The starting design was an antibody Fv modelled against a largely helical surface of a Lacal_2735 family protein, which it met with loops from both chains.

Target sequence: MTNRQFFDRVVQLRRFQKEYFATRSRESLQQAKALEKEIDDEIARVQKILASREQQQPPNLFNQ

Starting design: VH: EVQLVQSGAEVKKPGSSVKVSCKASGGSFRNYSYSWVRQAPGQGLEWMGVIVLAFDLLNYAQKFQGRVTITADESTSTAYMELSSLRSEDTAVYYCARVNLRLNAPDNIAYWGQGTLVTVSS VL: NFMLTQPHSVSESPGKTVTISCTRSSGSIGSLVVQWYQQRPGSAPTTVIYDDDERPSGVPDRFSGSIDSSSNSASLTISGLKTEDEADYYCQSADFDLRTGVFGGGTKLTVL

Predicted starting complex, target first:
């Protein structure tokens, strides 16, 4: 997802978290859980990409 | 393992105030909601209020509005509940409980302090 | 602005099954998330069911939770009753309008 899309998801997650802890509604729980999963999946995807880039970075005399 | 350790038992006179502390260990203090619940002798559980620092959320049960103050000190990882204008019917065990704000965490349940007996004697 | 009503007491023999009801007085139980707590004498409550029907680690699978829209109630079911299940049980949810937690009145389970 794009950086803007990720930010928007985080804003929505915080909104549904606040609503759930204020009201205990089943809908807000379900939406907050779904957003948490979506955000966690994106974090894992990006972390895998970053790990791959570090493996592909060639060593140099000053980094060795 | 998450621990909530509450302050010790108190004996109070009618008309005074009591402030119960709830020291949290494990996890960042800001990652949890903190609720206060009381139980009079031989009676059921009664919800008093909740604070969530991360959400600027502070709610009190209507029965206690005007007499209860719930606060938190993030620097000491401690939640507080103060009940004023005490009466004999406020004699109870007072519990704090916390819940992780991350709703998909495994076992995202309430974890309870050991309770604090407050006795209001005339 | 509603109540959660539980039976005051229930009893049953070891090895049998008991169901403890938690009935919402007004509005739909289907819109609420329900927790169930066990409390033994002299101890703080502990969670036996969360998010309506989820079981925490360490809670035996003979404990189960359910929601029944037709009776407007949540239920805690304990099968294969053991003497250690003798305790007080509370359901809990929240009131949307008052933004407060709501406990049921509690049920004393006796295992005879």
């Amino acid at each position: 997802m794009t950086n803007r899309q990720f930010f928007d998801r985080v804003v929505q997650l915080r909104r549904f978290q606040k609503e759930y802890f204020a009201t205990r509604s089943r809908e807000s729980l379900q939406q907050a859980k779904a957003l948490e999963k979506e955000i966690d999946d994106e974090i894992a995807r990006v972390q895998k990409i970053l790990a791959s880039r570090e493996q592909q970075q060639p060593p140099n005399l000053f980094n060795q | 393992e998450v621990q909530l350790v509450q302050s010790g038992a108190e004996v109070k006179k009618p008309g005074s105030s009591v402030k119960v502390s709830c020291k949290a260990s494990g996890g960042s203090f800001r990652n949890y909601s903190y609720s206060w619940v009381r139980q009079a002798p031989g009676q059921g559980l009664e919800w008093m209020g909740v604070i969530v620092l991360a959400f600027d959320l502070l709610n009190y049960a209507q029965k206690f509005q005007g007499r209860v103050t719930i606060t938190a000190d993030e620097s000491t990882s401690t939640a507080y509940m103060e009940l004023s204008s005490l009466r004999s019917e406020d004699t109870a065990v007072y519990y704090c409980a916390r819940v992780n704000l991350r709703l998909n965490a495994p076992d995202n349940i309430a974890y309870w302090g050991q309770g604090t007996l407050v006795t209001v004697s005339s | 602005n509603f109540m959660l009503t539980q039976p005051h007491s229930v009893s049953e023999s070891p090895g049998k099954t008991v169901t403890i009801s938690c009935t919402r007085s007004s509005g739909s139980i289907g819109s609420l998330v329900v927790q169930w707590y066990q409390q033994r004498p002299g101890s703080a409550p502990t969670t036996v069911i969360y998010d309506d029907d989820e079981r925490p680690s360490g809670v035996p699978d003979r404990f189960s939770g359910s929601i029944d829209s037709s009776s407007n109630s949540a239920s805690l079911t304990i099968s294969g009753l053991k003497t250690e299940d003798e305790a007080d049980y509370y359901c809990q949810s929240a009131d949307f309008d008052l933004r407060t937690g709501v406990f049921g009145g509690g049920t004393k389970l006796t295992v005879l």

Residues were numbered sequentially along each chain, not by an antibody scheme. Heavy S33, F55, L57, V99, L101 and L103 surrounded target F21, and CDR-H3 extended to target K33, E36 and D40. The light chain lay mainly against target Y20, T23, R24, R26 and L29. All structures and outcomes came from computation, and none from an assay. Each design was made from the template, meaning the best design up to that point, and compared with it.

Light F96Y added a hydroxyl to a CDR-L3 ring that rested on target T23. Applied to the starting design, it was predicted to favor binding. The tyrosine kept that contact and formed a hydrogen bond with target E19, which probably accounted for the gain. This design became the template.

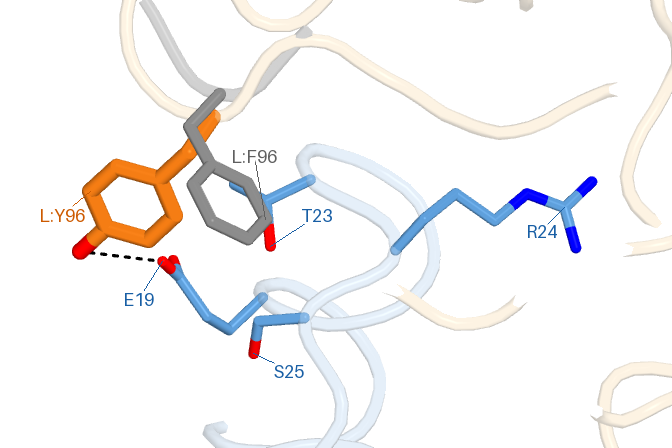
Light F96Y is shown with target E19, T23, R24 and S25, with the old side chain in gray, the new one in orange and target residues in blue. In every panel, a dashed line is a polar contact in that particular model; only those that persist from model to model count as bonds in the text.

Light D52Y replaced a CDR-L2 aspartate that formed a salt bridge with target R26. The computed outcome was a less stable complex, and the template was kept. The tyrosine lay against the arginine, and the backbone hydrogen bond from light L32 to target R26 disappeared. An aromatic contact seemed a poor substitute for a complementary charge.

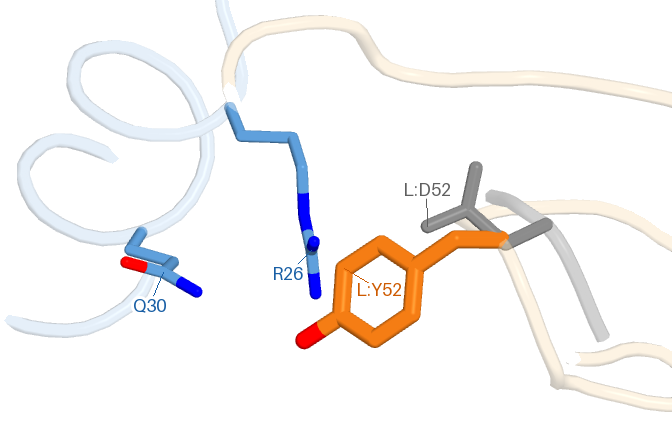
Light D52Y is shown with target R26 and Q30.

Heavy N104P altered a CDR-H3 asparagine that lay against target K33 and hydrogen-bonded to its backbone and to target E36. It sharply reduced predicted binding and was not retained. The design could not be placed reliably on the target. Proline has neither a side-chain amide nor a backbone NH, so it probably broke these bonds and may also have distorted the loop.

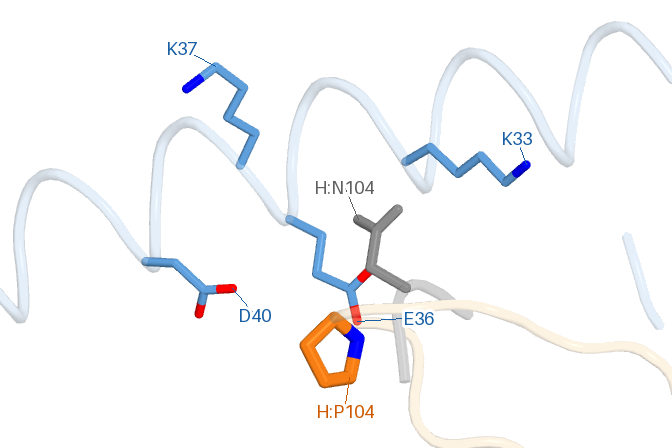
Heavy N104P is shown with target K33, E36, K37 and D40.

Light S93R changed a CDR-L3 serine that only grazed target R24. Applied to the template, it was predicted to disfavor binding and was dropped. The arginine found no consistent partner, and heavy L101 lost a backbone hydrogen bond to target Q17. A long, positive side chain may have been poorly suited to the neighborhood of a target arginine.

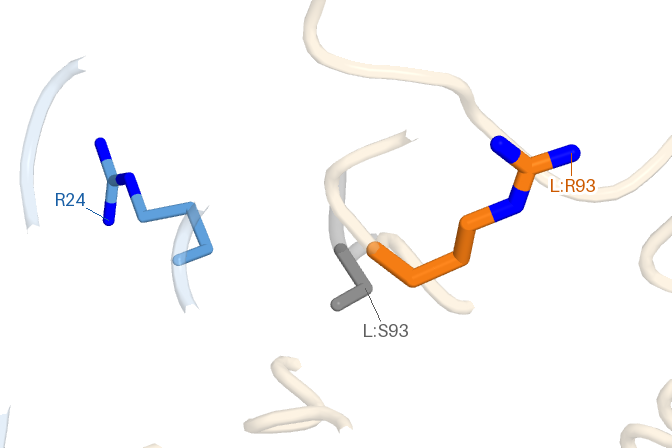
Light S93R is shown with target R24.

Heavy L103G removed a CDR-H3 side chain nestled among target Y20, F21, L29 and K33, at a position whose backbone bonded to target E36. The predicted outcome was a strongly destabilized complex, so the template stood. No dependable binding arrangement emerged. Glycine presumably left a hydrophobic patch uncovered while making the loop more flexible.

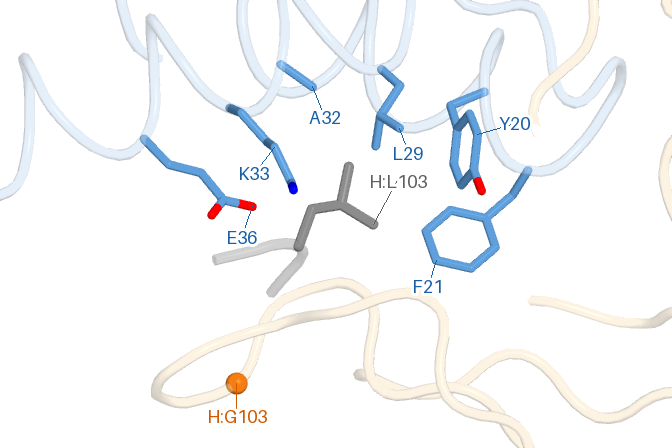
Heavy L103G is shown laid onto the template's pose, with target Y20, F21, L29, A32, K33 and E36.

Heavy S33E + light T100V changed a CDR-H1 serine touching target F21 and a CDR-L3 threonine in marginal contact with target A22. The pair boosted predicted binding, and both replacements were carried forward. The glutamate still touched target F21 and added a salt bridge to target R24, whereas the valine remained peripheral. The new charge pair was a plausible cause, although this design did not separate the two replacements.

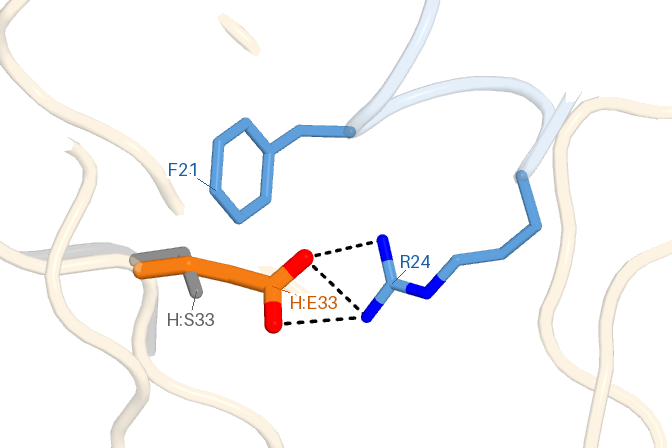
Heavy S33E is shown with target F21 and R24.

Light R99E reversed the charge of a CDR-L3 residue that, in the template, paired with target E19 and lay against target A22 and T23. It was computed to disfavor binding and was not kept. The glutamate made no lasting contact, and light A94 lost its contacts while light D95, Y96 and D97 gained others. Repulsion from target E19 probably contributed to this rearrangement.

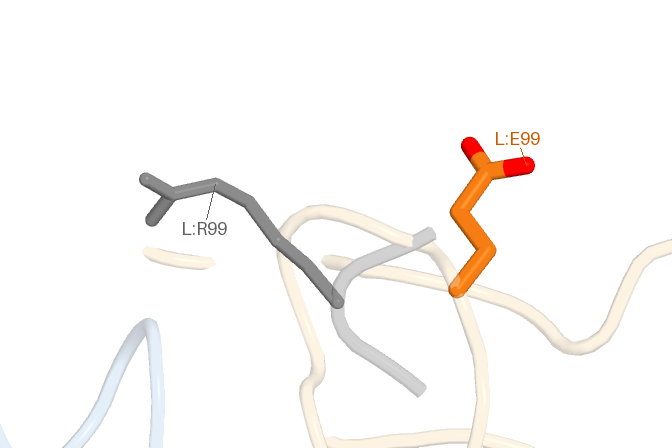
Light R99E is shown with the template laid onto the new pose.

Light V33G + light D95W altered two loops. The CDR-L1 valine contacted target Y20, R24, R26 and L29 and shared a backbone hydrogen bond with target R24, while the CDR-L3 aspartate skimmed target A22. The modelled complex was greatly destabilized, and the pair was discarded. The Fv shifted, the glycine disengaged, the tryptophan only brushed target R24, and heavy E33 and V99 left target F21. Lost valine packing, added tryptophan bulk or both could have been responsible.

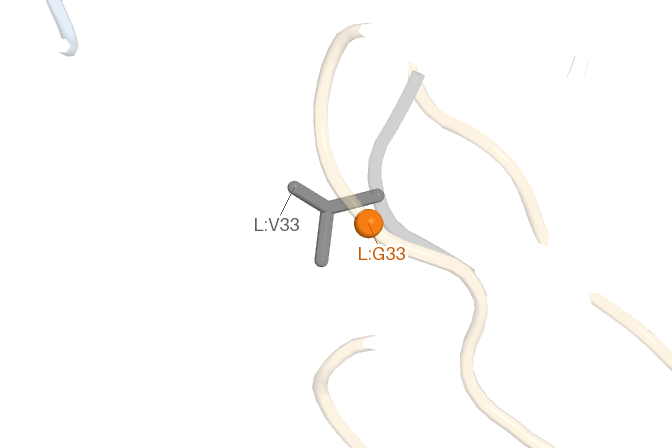
Light V33G is shown with the template laid onto the new pose.

Heavy E33D + heavy R102H changed the residues that formed salt bridges with target R24 and D40, respectively. Together they reduced predicted binding greatly, and the template was kept. The aspartate preserved both its salt bridge and the contact with target F21, but the histidine scarcely reached target E36 and D40. This suggested a cost from losing the CDR-H3 charge pair, without excluding one from the shorter acid.

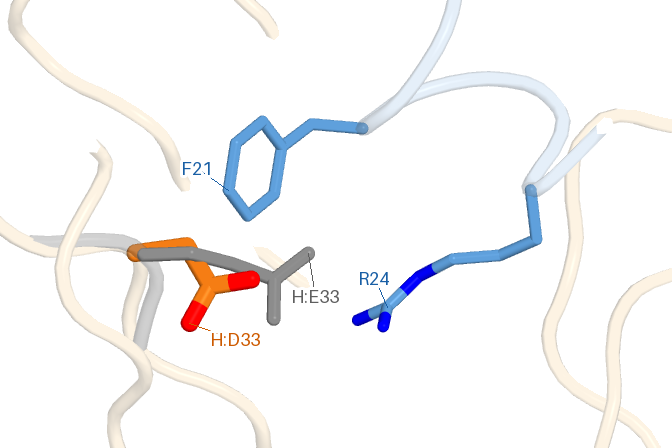
Heavy E33D is shown with target F21 and R24.

Heavy E33A, made alone, truncated the glutamate that met target F21 and R24. Applied to the template, it was predicted to disfavor binding strongly and was not adopted. Alanine still touched target F21 but could not pair with target R24. This supported the inference that the charge at this position supplied something that packing alone did not.

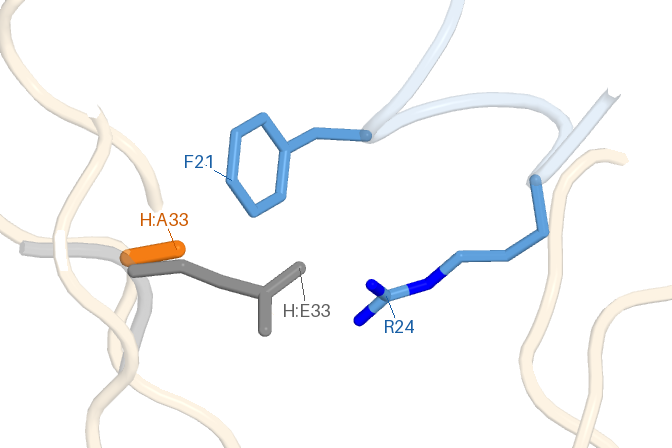
Heavy E33A is shown with target F21 and R24.

Heavy L101I moved the branch point of a CDR-H3 residue that leaned on target F21 and bonded through its backbone to target Q17. The predicted stability of the complex was essentially unchanged, and leucine stayed in the template. Isoleucine made both interactions, suggesting that either aliphatic side chain fitted beside the target ring.

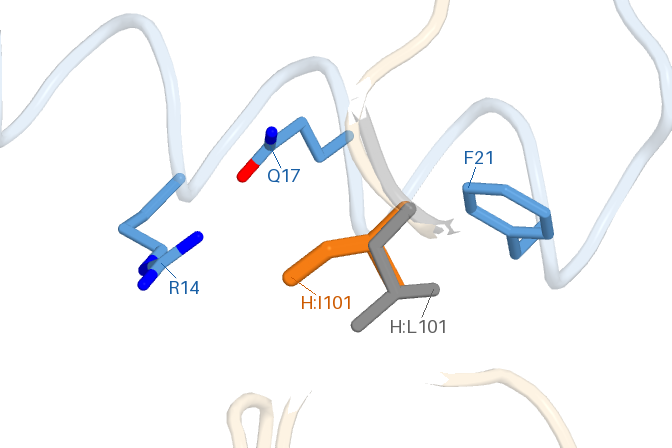
Heavy L101I is shown with target R14, Q17 and F21.

Heavy L103Q put a polar amide in place of the leucine lying among target Y20, F21, L29 and K33. It markedly reduced computed binding and was set aside. Glutamine kept most of these neighbors and the backbone bond to target E36, but no longer touched target F21. Light R99 also lost its salt bridge to target E19. As with glycine, the likely problem was inadequate nonpolar cover for this patch.

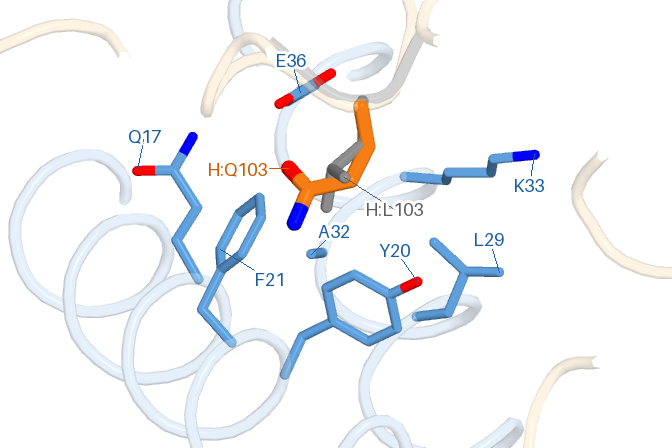
Heavy L103Q is shown with target Y20, F21, L29, K33 and E36.

Heavy E33Y + heavy R102N placed neutral residues at the positions paired with target R24 and D40. On the template, the combination was predicted to disfavor binding strongly and was not retained. The tyrosine touched target F21, the asparagine hardly reached target E36, and heavy F55 lost contact with target F21. The absence of both salt bridges was the likeliest explanation, though their contributions could not be separated.

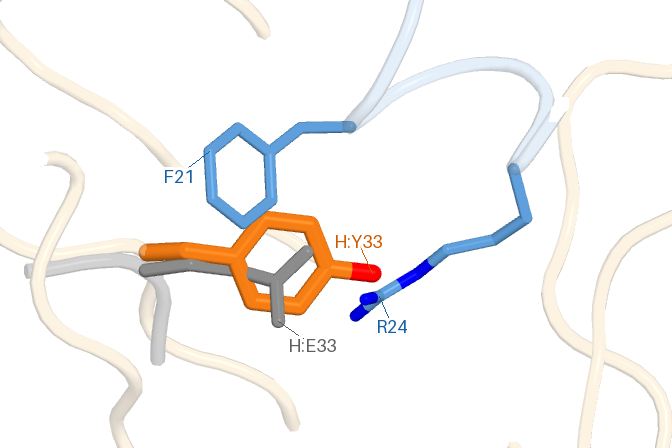
Heavy E33Y is shown with target F21 and R24.

Heavy E33D + light V33I shortened the acid paired with target R24 and enlarged the valine set against target Y20, R24, R26 and L29. The computed outcome was a far less stable complex, leaving the template in place. Isoleucine preserved most of the valine's interactions, while the aspartate touched target F21 but this time formed no salt bridge. The shorter acid may have reached the arginine less reliably, although isoleucine could also have contributed.

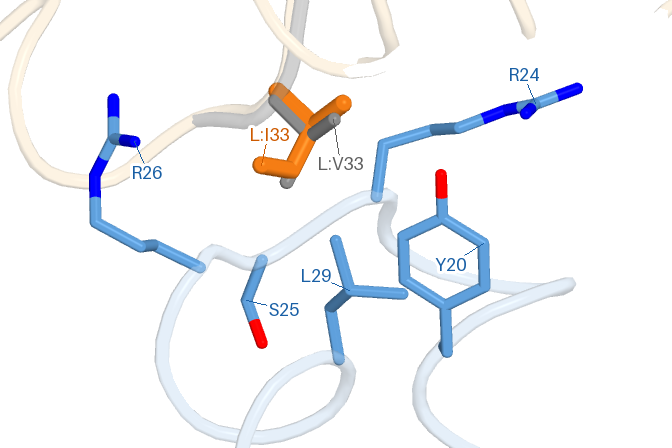
Light V33I is shown with target Y20, R24, S25, R26 and L29.

Heavy E33A + heavy R102N exchanged the partners of target R24 and D40 for smaller, uncharged residues. Predicted binding fell steeply, and neither replacement was kept. Alanine remained against target F21 and asparagine only grazed target E36, so both salt bridges were absent. Because heavy E33A had carried a large penalty alone, this design did not establish a separate cost for heavy R102N.

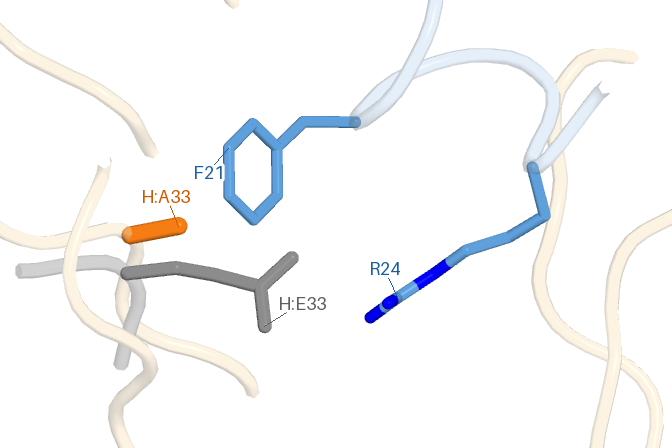
Heavy E33A is shown with target F21 and R24.

Heavy L101W + light D95G enlarged the leucine that contacted target Q17 and F21 and removed a side chain at the edge of target A22. Applied to the template, the pair was predicted to disfavor binding strongly and was dropped. The placement of the Fv was too uncertain to assign contacts. Tryptophan might have crowded a site that accepted leucine and isoleucine, or glycine might have loosened CDR-L3.

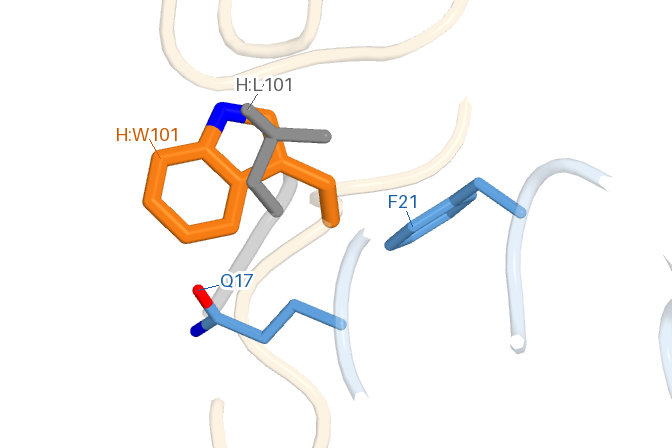
Heavy L101W is shown with target Q17 and F21.

Light S31L replaced a CDR-L1 serine whose backbone was hydrogen-bonded to that of target R26. The predicted outcome was a more stable complex, and this design became the template. Leucine kept the bond without adding a contact of its own. Neighboring light L32 gained contact with target S25, while some packing by heavy L103, light A94 and light Y96 was lost. These mixed changes did not clearly explain the improvement.

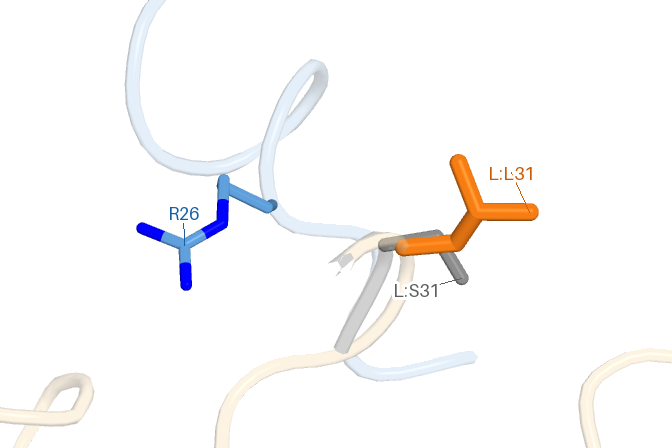
Light S31L is shown with target R26.

Heavy F29L + light L32Q changed a CDR-H1 residue with no persistent target contact and a CDR-L1 leucine resting on target R24 and S25. The pair left predicted binding about as it was and was not carried forward. Heavy L29 stayed out of the interface, the glutamine touched only target R24, and light V33 gained contact with that arginine. The small losses and gains may have offset one another.

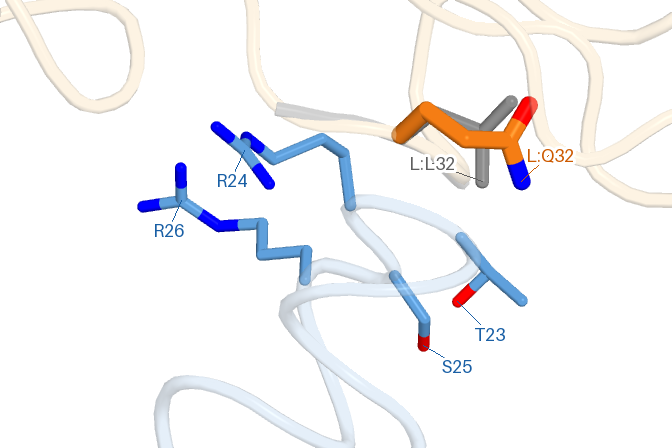
Light L32Q is shown with target T23, R24, S25 and R26.

The best design of the series carried heavy S33E + light S31L + light F96Y + light T100V. It ranked far above the starting design in predicted binding, and its interface was modelled with moderate confidence.

Final design: VH: EVQLVQSGAEVKKPGSSVKVSCKASGGSFRNYEYSWVRQAPGQGLEWMGVIVLAFDLLNYAQKFQGRVTITADESTSTAYMELSSLRSEDTAVYYCARVNLRLNAPDNIAYWGQGTLVTVSS VL: NFMLTQPHSVSESPGKTVTISCTRSSGSIGLLVVQWYQQRPGSAPTTVIYDDDERPSGVPDRFSGSIDSSSNSASLTISGLKTEDEADYYCQSADYDLRVGVFGGGTKLTVL

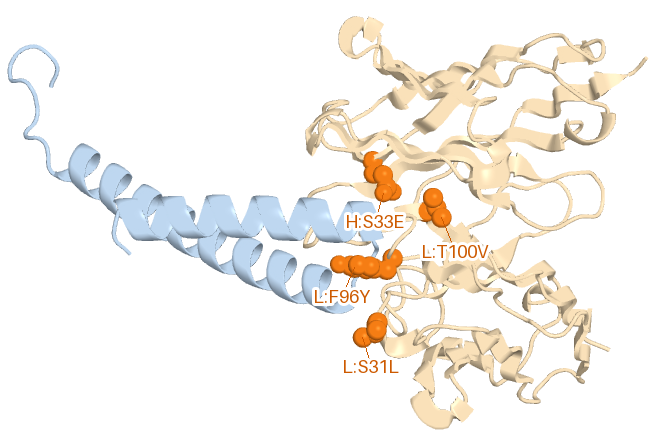
The whole final complex is shown with the target in pale blue, the binder in pale orange and the side chains that differ from the start as orange spheres.

Overall, the predictions favored a binder that covered target Y20, F21 and L29 with nonpolar side chains and matched the charges around them. Leucine was much preferred to glycine or glutamine at heavy 103, while either leucine or isoleucine served at heavy 101. Heavy F55, L57 and V99 completed the enclosure of target F21 but were not varied. Light V33 covered the adjoining surface, although its replacements were tested only in pairs.

Among polar positions, the predictions favored glutamate at heavy 33 for target R24, aspartate at light 52 for target R26, asparagine at heavy 104 for target K33 and E36, and tyrosine at light 96 for target E19. Arginine at heavy 102, opposite target D40, appeared worth keeping but was never replaced alone. Leucine was preferred to serine at light 31 for reasons that remained unclear. The models argued against removing salt-bridge partners, introducing proline at heavy 104, and placing like charges near each other, as with arginine at light 93 or glutamate at light 99.